# Editing a minibinder against the dec-7 VWFD domain

The starting design is a 68-residue minibinder that lays two helices against a loop-rich surface of its target, the VWFD domain of Defecation cycle abnormal dec-7 from Caenorhabditis elegans.

Starting design: GDDELFKEMKKIPSKTIKDLKKKGYTKDEIQYLLGFLFYLLKIKFKKRFKNEEEFEKIKEKLLKYFFN

Target: AAGYIYGEPHVITYDGIRYTMPGKGYYVLTMSDSPYHKLMVQVRLEQPDDTLWHAHVNATVITGVAVQENDSSIVQVYARKPMRRWRYRTDVYVDGTRRFFDKPHWKHQQFKHLDIRNPLQNMNQSEIVIMLKSGVGIRIFEGFGMLDVMVTLPPSYNTTCRPGESLSSSLNAPRGQRRCYTTLGLLGTYNNDPADDLTTPSGTVTRVQNPTTTASTTQMIYEQFASFWKIDGTNDK

Here is the predicted structure of the unmutated complex.
């Protein structure tokens, strides 16, 4: 299954819940803290510069993505400014070192427990694909200085339990008190139950029966759910 | 009306095009960069349009005005 975050931004969770969250700053897009899958994917959201574009909007766009699973290399991908002529459209860092993909033999590079491909790059668009050893795929499309992100999880991430649920009686869980290790974050849980997709780090669930894009629904989801996935930083870097 | 909306929306790209021309951008480069600006205009004026087709008609009118 796949989760998506795109545009201003719109989110589609792994289990199909749709919502909009125009927050600023850094957020946990998706994470897992299971014994076998310690995944962290973060996104940077910025409001478009209204002095640059001469237009103010109450929207944000994705300008950065950071990824690590277990002890893999850490990958950071940043959009470049839209009002500049760029030979390449993103800045890609692997373990703090800038990497380039603009020549044919550089289009597919191997790193620790992941590979990175740049299958599409032209004057108007770019695509970065990160494939993790576990089978997690992250596709990043760039256009106009903003990023659209798709995360694909392999079957080994799928569960049938809810966040925080004890698995002591489950045939699929070893004996003893075990917590459910489904995914959390803006892309929700990967457990085929959309009811708990909007779960905060503390376990509080926001129930959305009729998700719409109204201002009040967007504000409610941000206040009750998405804001809790914001990463505490000094500023909107 | 439609004429009022067009006049209001025209103000924003007028400023951006002026800035880009001063920086020496070509017509084609400006048209490319305005793609993002039109996306922002769609967001900013979303409630002024019945559907996406209405936005596309005004966008086409704006492009004719600036690049005919």
């Amino acid at each position: 299954a796949a989760g998506y975050i795109y545009g201003e931004p719109h989110v589609i969770t792994y289990d199909g819940i749709r919502y909009t969250m125009p927050g600023k700053g850094y957020y946990v897009l998706t994470m897992s803290d299971s014994p076998y899958h310690k995944l962290m994917v973060q996104v940077r959201l910025e409001q478009p510069d209204d002095t640059l574009w001469h237009a103010h909007v109450n929207a944000t766009v994705i300008t950065g993505v950071a990824v690590q699973e277990n002890d893999s290399s850490i990958v950071q991908v940043y959009a470049r400014k839209p009002m500049r002529r760029w030979r390449y459209r993103t800045d890609v860092y692997v373990d703090g070192t800038r990497r380039f993909f603009d020549k044919p033999h550089w289009k597919h590079q191997q790193f620790k427990h992941l590979d990175i491909r740049n299958p599409l790059q032209n004057m108007n668009q770019s695509e970065i694909v990160i494939m993790l050893k576990s089978g997690v795929g992250i596709r990043i499309f760039e256009g106009f200085g903003m990023l659209d992100v798709m995360v694909t999880l392999p079957p080994s991430y799928n569960t049938t339990c809810r966040p925080g649920e004890s698995l002591s009686s489950s045939l699929n869980a070893p004996r003893g008190q075990r917590r459910c290790y489904t995914t959390l974050g803006l892309l929700g849980t990967y457990n085929n139950d959309p009811a708990d997709d909007l779960t905060t780090p503390s376990g509080t669930v926001t129930r959305v029966q009729n998700p719409t894009t109204t201002a009040s629904t967007t504000q409610m989801i941000y206040e009750q759910f998405a804001s809790f996935w914001k990463i505490d930083g000094t500023n909107d870097k | 009306g439609d004429d009022e909306l067009f006049k209001e929306m025209k103000k924003i790209p007028s400023k951006t095009i002026k800035d880009l021309k001063k920086k020496g951008y070509t017509k084609d480069e400006i048209q490319y960069l305005l793609g993002f600006l039109f996306y922002l205009l769609k967001i900013k004026f979303k409630k002024r349009f019945k559907n996406e087709e209405e936005f596309e008609k005004i966008k086409e009118k704006l492009l004719k005005y600036f690049f005919n």

The binder's first helix meets target Trp53, His54 and Ala55, and the connecting loop reaches target Met83 and Arg85. Its second helix covers target Trp53, Phe144 and Met146 and extends to target Glu8.

All structures and outcomes here are computed, and none has been confirmed by experiment. Each trial edits the running best and is compared with it.

## Trial 1: aspartate 3 to glutamate, lysine 15 to leucine

Q: In the binder's first helix, Asp3 makes no lasting contact, while Lys15 rests against target His54. Do these edits matter?

A: The variant is about as likely to bind, by the model, so the start remains the running best. Its placement is uncertain, leaving no contacts to interpret.

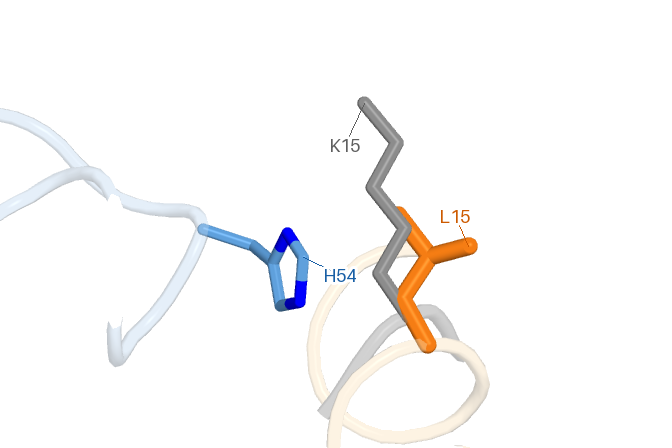
Lysine 15 to leucine by target His54, with the old side chain gray, the new orange and the target blue. In every panel, a dashed line is a polar contact in that particular model; a bond that most other predictions lack is treated as absent in the text.

## Trial 2: leucine 33 to proline, leucine 37 to threonine, leucine 40 to isoleucine

Q: Along the second helix, binder Leu33 touches target Met83, binder Leu37 target Trp53, and binder Leu40 target Pro48, Trp53 and Val57. What does replacing them do?

A: The calculation strongly favors this design, which becomes the running best. Binder Pro33 keeps target Met83, while binder Ile40 meets target Trp53 and binder Thr37 only grazes it. Binder Tyr32 trades its hydrogen bond to target Arg89 for bonds to target Glu142 and the Gly145 backbone. Smaller side chains may let the helix settle differently, though no edit can be credited alone.

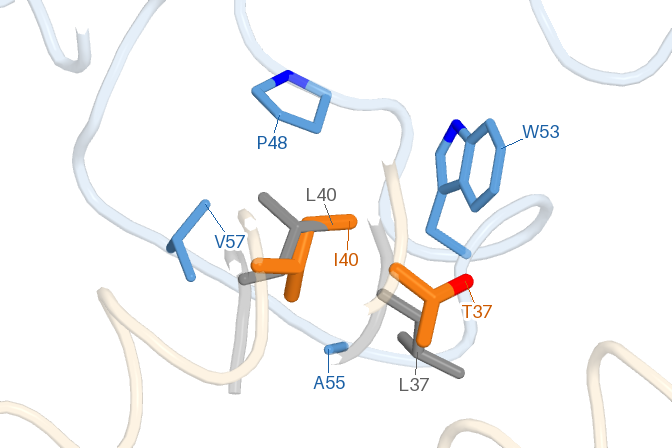
Leucine 40 to isoleucine and leucine 37 to threonine, with target Pro48, Trp53, Ala55 and Val57.

## Trial 3: threonine 16 to leucine, glycine 24 to tryptophan, glutamate 29 to leucine

Q: Binder Thr16 grazes target Trp53, His54 and Met83. Target Arg85 hydrogen-bonds to the binder's Gly24 backbone and forms a salt bridge with binder Glu29. How do hydrophobic replacements fare?

A: They are computed to be very unfavorable, and no reliable placement emerges. Losing the charge partner of target Arg85 is one plausible cause.

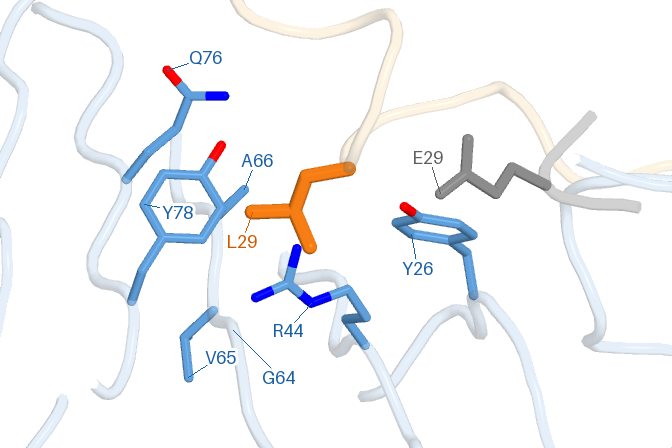
Glutamate 29 to leucine, the old binder overlaid on the new pose, with target Tyr26, Arg44, Gln76 and Tyr78.

## Trial 4: tyrosine 25 to tryptophan, proline 33 to tyrosine

Q: The binder's loop residue Tyr25 hydrogen-bonds to the backbone of target Met83 and Arg85, and binder Pro33 touches that methionine. Is there room for larger rings?

A: Binding is far less likely, by the model, and the pose is unresolved. Tryptophan lacks tyrosine's hydroxyl, and either ring might crowd the target loop.

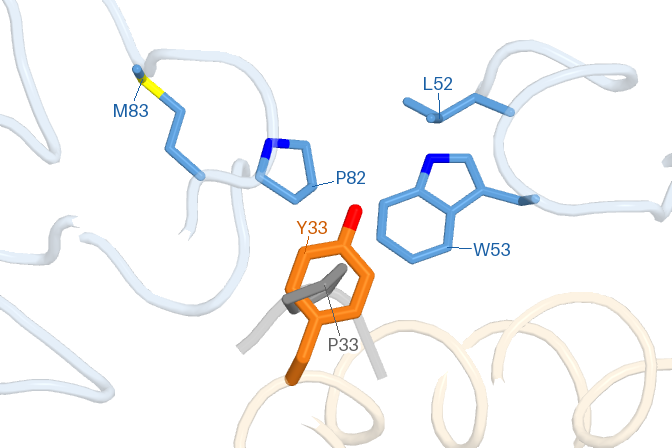
Proline 33 to tyrosine, with target Leu52, Trp53, Pro82 and Met83.

## Trial 5: isoleucine 12 to glycine, tyrosine 25 to tryptophan

Q: Binder Ile12 sits on target Ala55, and binder Tyr25 holds the loop around target Arg85. What happens with this pairing?

A: It is heavily disfavored by the calculation, with no dependable pose. Suspicion falls on the tryptophan again, but glycine could also loosen the first helix.

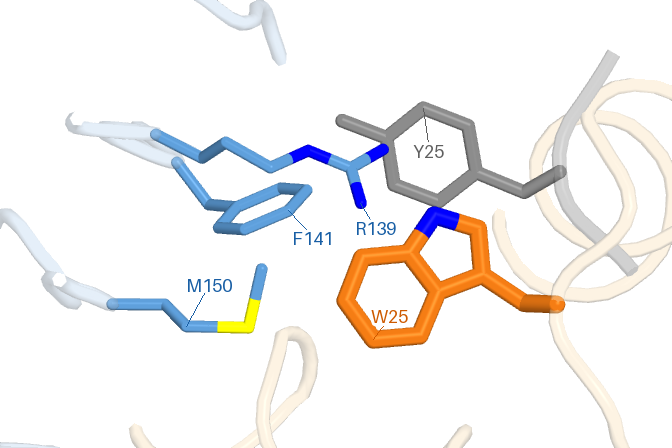
Tyrosine 25 to tryptophan, the old binder overlaid on the new pose, with target Arg139, Phe141 and Met150.

## Trial 6: threonine 16 to lysine, tyrosine 25 to glycine, threonine 37 to glutamine

Q: Binder Thr16 and Thr37 both skim target Trp53, while binder Tyr25 leans on target Arg85. What if the threonines give way to longer side chains and the ring goes?

A: The change is computed to be highly unfavorable. The binder's position is unclear, so blaming the lost tyrosine contacts remains an inference.

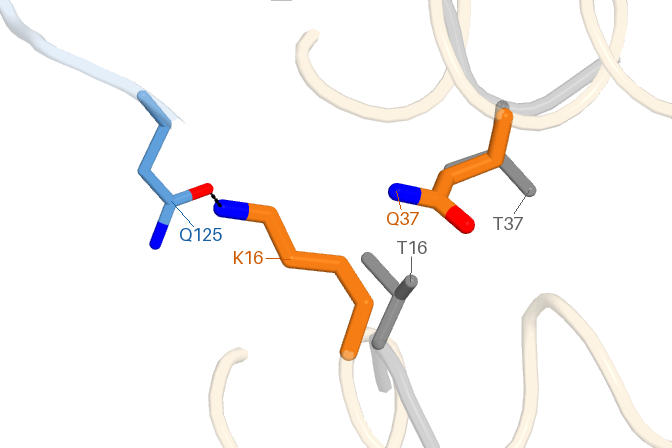
Threonine 16 to lysine and threonine 37 to glutamine, the old binder overlaid on the new pose, with target Gln125.

## Trial 7: phenylalanine 36 to methionine, threonine 37 to leucine, tyrosine 39 to phenylalanine

Q: Binder Phe36 fills a hydrophobic patch including target Trp53, Pro82, Phe144 and Met146, which binder Thr37 borders. Binder Tyr39 hydrogen-bonds to the backbone of target Gly7 and Thr60. Does a less polar face suit?

A: By the model, this variant is much less likely to bind. Binder Met36 does not reach target Pro82 or Phe144, binder Leu37 presses on target Trp53, and binder Phe39 packs without hydrogen bonds. Binder Tyr32 loses target Glu142, perhaps because the bulkier leucine shifts the helix.

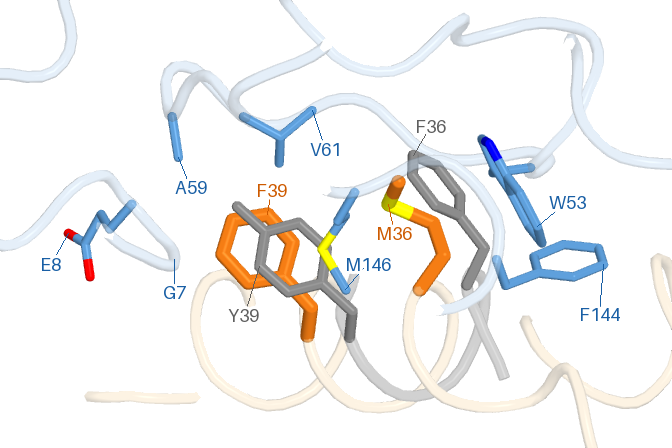
Tyrosine 39 to phenylalanine and phenylalanine 36 to methionine, with target Gly7, Trp53, Phe144 and Met146.

## Trial 8: aspartate 3 to glutamate, lysine 15 to leucine, lysine 46 to arginine

Q: Binder Asp3 has no regular partner, binder Lys15 touches target His54, and binder Lys46, in the second helix, forms a salt bridge with target Glu8. How does this trio do?

A: The calculation strongly disfavors it and cannot place the binder reliably. Arginine preserves the charge, so the old contacts offer little explanation.

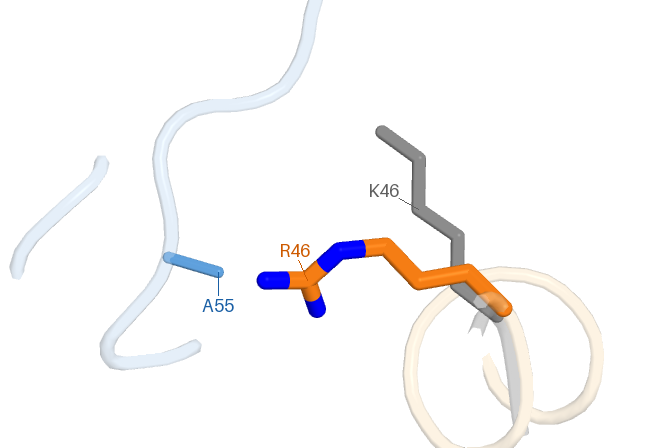
Lysine 46 to arginine, the old binder overlaid on the new pose, with target Ala55.

## Trial 9: lysine 15 to leucine, lysine 27 to arginine, tyrosine 39 to phenylalanine

Q: Binder Lys15 meets target His54, binder Lys27 in the second helix has no lasting contact, and binder Tyr39 bonds to target Gly7 and Thr60. What follows from editing them?

A: Binding becomes far less likely, by the model. The binder adopts another pose, with its Leu15 and Arg27 unengaged and its Phe39 against target residues including Pro48, Val57 and Met146. The contacts do not reveal which edit moves it.

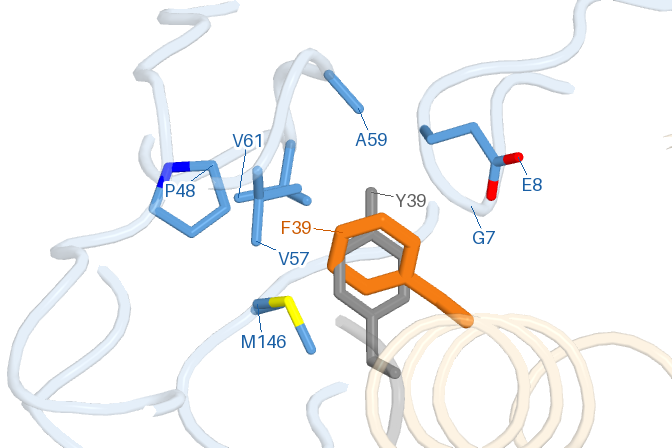
Tyrosine 39 to phenylalanine, with target Glu8, Pro48, Val57, Val61 and Met146.

## Trial 10: proline 33 to alanine, threonine 37 to alanine

Q: Binder Pro33 contacts target Met83, and binder Thr37 brushes target Trp53. How does alanine, a good helix former, compare?

A: The pair is computed to be very unfavorable, and the pose is uncertain. Alanines may offer too little surface here, although neither is tested alone.

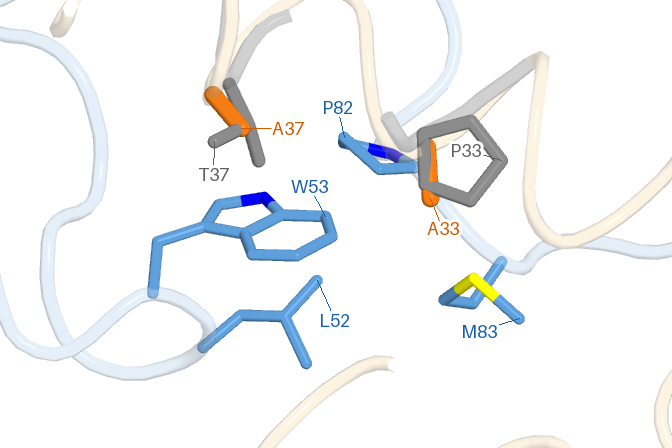
Proline 33 to alanine and threonine 37 to alanine, with target Leu52, Trp53, Pro82 and Met83.

## Trial 11: aspartate 28 to tyrosine, glutamine 31 to isoleucine, tyrosine 32 to glutamate

Q: In the second helix, binder Asp28 is free, binder Gln31 grazes target Phe144, and binder Tyr32 nestles among target Pro82, Arg89, Asn124 and Phe144. What if the tyrosine moves one turn earlier?

A: This design is sharply disfavored by the calculation. Binder Tyr28 only skims target Arg85, and binder Ile31 finds no partner. Binder Glu32 reaches target Pro82 and the Arg85 backbone, probably a poor substitute for the ring's packing and hydrogen bonds.

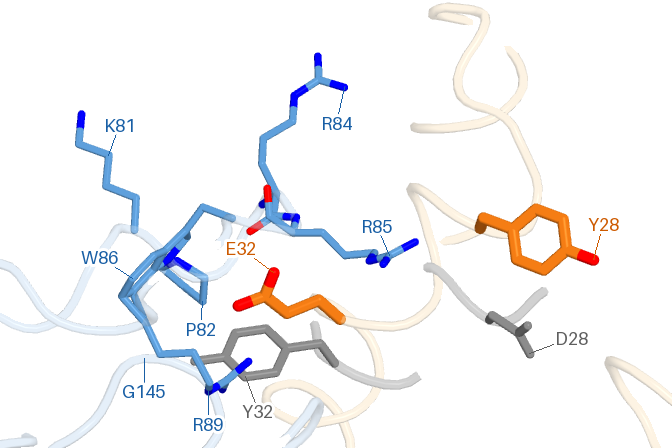
Tyrosine 32 to glutamate and aspartate 28 to tyrosine, with target Pro82, Arg84, Arg85 and Arg89.

## Trial 12: lysine 15 to leucine, phenylalanine 36 to methionine, tyrosine 39 to phenylalanine

Q: Binder Lys15 lies on target His54, binder Phe36 on the patch around target Trp53, and binder Tyr39 on target Gly7, Val61 and Met146. How do these edits fare with binder Thr37 retained?

A: The calculation slightly disfavors them, so they are dropped. Binder Leu15 keeps target His54, binder Met36 touches target Trp53, Phe144 and Met146, and binder Phe39 keeps the old ring's packing. The milder loss than in trial 7 suggests that binder Leu37 is costly there, though position 15 also differs.

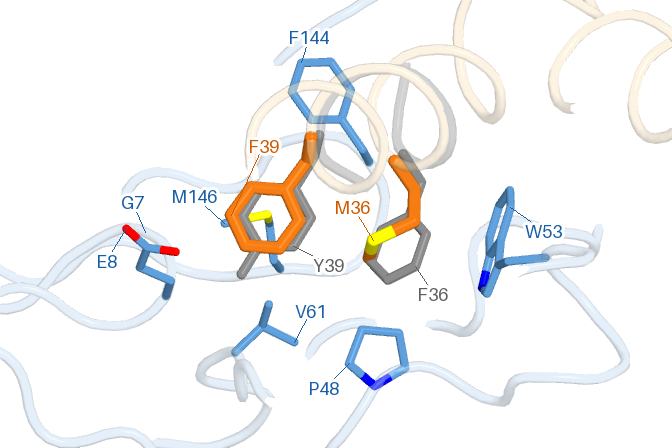
Phenylalanine 36 to methionine and tyrosine 39 to phenylalanine, with target Gly7, Trp53, Phe144 and Met146.

## Trial 13: isoleucine 12 to tyrosine, glycine 24 to glutamine, lysine 46 to tyrosine

Q: Binder Ile12, Gly24 and Lys46 meet target Ala55, Arg85 and Glu8, respectively. What do bulkier residues bring?

A: They make binding much less likely, by the model, with no trustworthy pose. Losing the salt bridge or the flexible loop glycine could contribute.

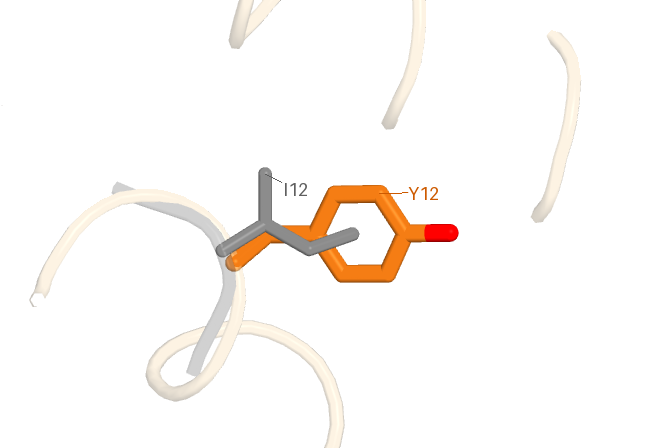
Isoleucine 12 to tyrosine, the old binder overlaid on the new pose, with no target residue near enough to draw.

## Trial 14: aspartate 19 to threonine, tyrosine 32 to lysine, lysine 46 to threonine

Q: Binder Asp19, in the first helix, hydrogen-bonds to target His54, binder Tyr32 bonds to target Glu142, and binder Lys46 pairs with target Glu8. Can other polar residues serve?

A: These are computed to be highly unfavorable. Neither threonine holds a contact, and binder Lys32 bonds to the backbone of target Arg80 and Lys81 instead of pairing with the nearby glutamate. The lost polar links probably add up.

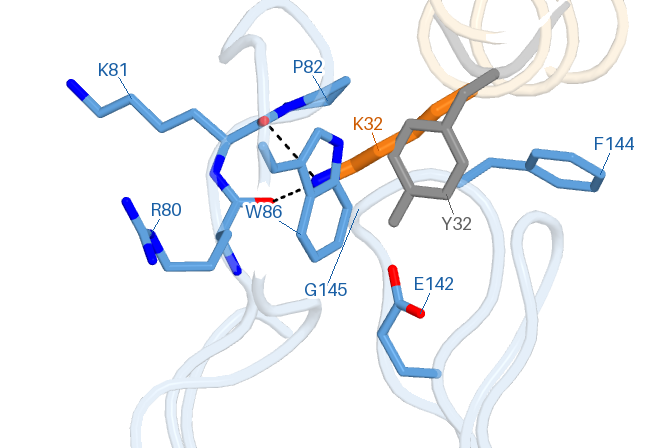
Tyrosine 32 to lysine, with target Arg80, Lys81, Pro82, Trp86, Glu142 and Phe144.

## Trial 15: threonine 16 to valine, phenylalanine 36 to methionine

Q: Binder Thr16 just reaches target Trp53, while binder Phe36 covers it and its hydrophobic neighbors. What does reshaping both do?

A: The design is slightly more likely to bind, by the model, and becomes the running best. Binder Val16 now rests on target Trp53, and binder Met36 touches target Trp53, Phe144 and Met146. Swapping threonine's hydroxyl for a methyl may suit the indole ring, but the edits share the credit.

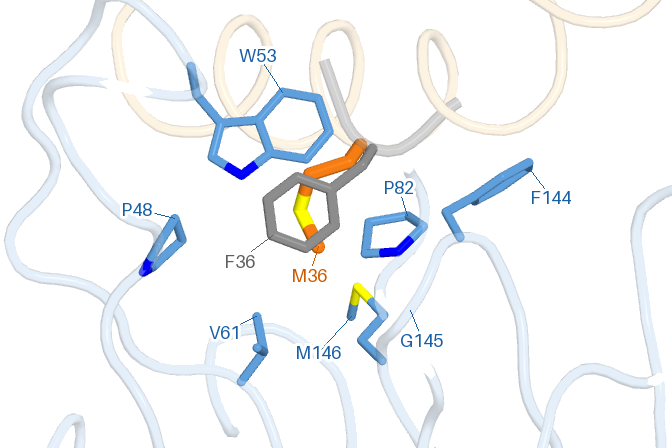
Phenylalanine 36 to methionine, with target Pro48, Trp53, Phe144 and Met146.

## Trial 16: isoleucine 17 to valine, lysine 46 to arginine

Q: Binder Ile17, in the first helix, has no regular target contact, and binder Lys46 now only brushes target Glu8. Does arginine's reach matter?

A: The calculation is essentially indifferent, and the running best stands. Binder Arg46 forms a salt bridge with target Glu8, while binder Val17 stays unengaged. Binder Glu29 loses its packing against target Arg85, possibly offsetting a gain.

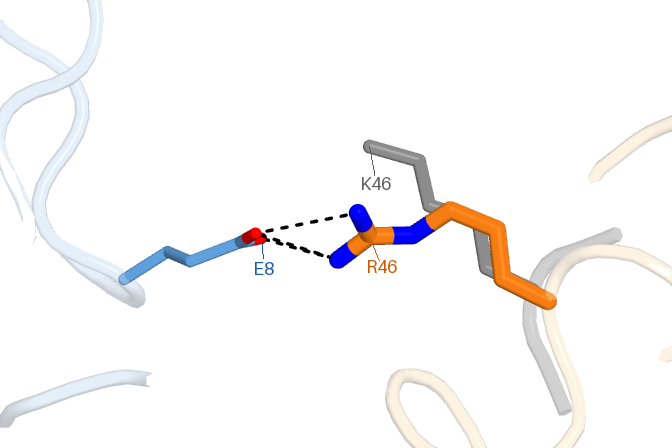
Lysine 46 to arginine, with target Glu8.

## Trial 17: phenylalanine 6 to tyrosine, tyrosine 39 to phenylalanine, lysine 46 to arginine

Q: Binder Phe6, in the first helix, has no target partner. Binder Tyr39 bonds to the backbone of target Gly7 and Glu8, and binder Lys46 grazes that glutamate. How does this combination fare?

A: It is favored by the calculation and becomes the running best. Binder Phe39 lies against target Gly7, Glu8, Val61 and Met146. Target Glu8 gains a salt bridge from binder Arg46 and packing from binder Ile43, while binder Tyr6 stays clear. A closer fit around the glutamate may explain the gain, though earlier losses with binder Phe39 suggest that context matters.

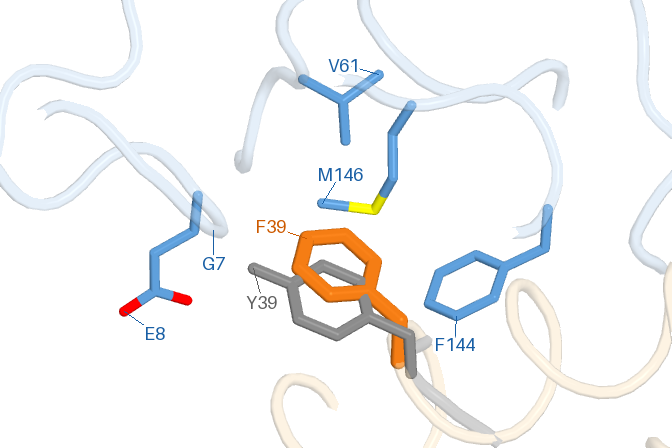
Tyrosine 39 to phenylalanine, with target Gly7, Glu8, Val61, Phe144 and Met146.

## Trial 18: aspartate 2 to threonine, lysine 15 to leucine, proline 33 to methionine

Q: Binder Asp2 is free at the start of the first helix, binder Lys15 touches target His54, and binder Pro33 now meets target Trp53 and Pro82. What changes?

A: The edits are computed to be roughly neutral and are not kept. Binder Thr2 stays free, binder Leu15 retains target His54, and binder Met33 retains target Trp53. Similar packing may explain why proline is replaceable here.

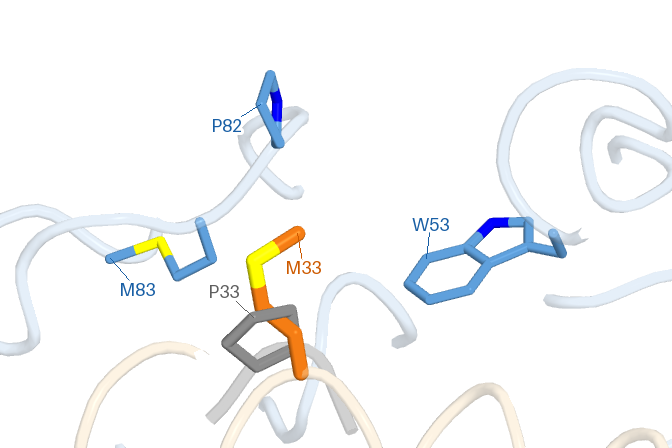
Proline 33 to methionine, with target Trp53, Pro82 and Met83.

## What this target wants

The overall best comes from trial 17 and also carries the edits of trials 2 and 15. By the model, it is far more likely to bind than the start, and its interface is predicted with confidence.

Final design: GDDELYKEMKKIPSKVIKDLKKKGYTKDEIQYPLGMTFFILKIKFRKRFKNEEEFEKIKEKLLKYFFN

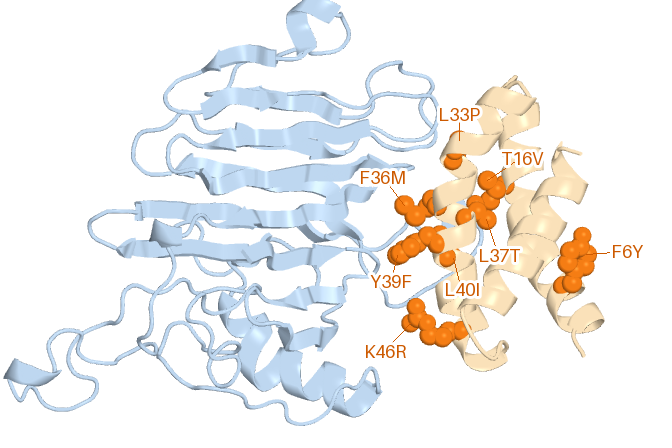
The whole final complex, with the target pale blue, the binder pale orange and side chains that differ from the start as orange spheres.

The predictions favor moderately sized hydrophobic side chains around target Trp53, supplied by binder Val16, Pro33, Met36 and Ile40, with threonine alongside at binder position 37. Next to this core, they favor an aromatic ring at binder position 39 against target Val61 and Met146, with binder Ile43 and a positive charge at binder position 46 meeting target Glu8.

They also favor keeping binder Tyr32 against target Glu142 and Phe144, binder Tyr25 and Glu29 at target Arg85, and binder Ile12 and Asp19 at target Ala55 and His54. Designs that replace these residues, enlarge binder Gly24, remove the charge at binder position 46 or put alanine at both binder positions 33 and 37 are strongly disfavored. Because the edits come in groups, these cautions apply more firmly to the combinations than to any single residue.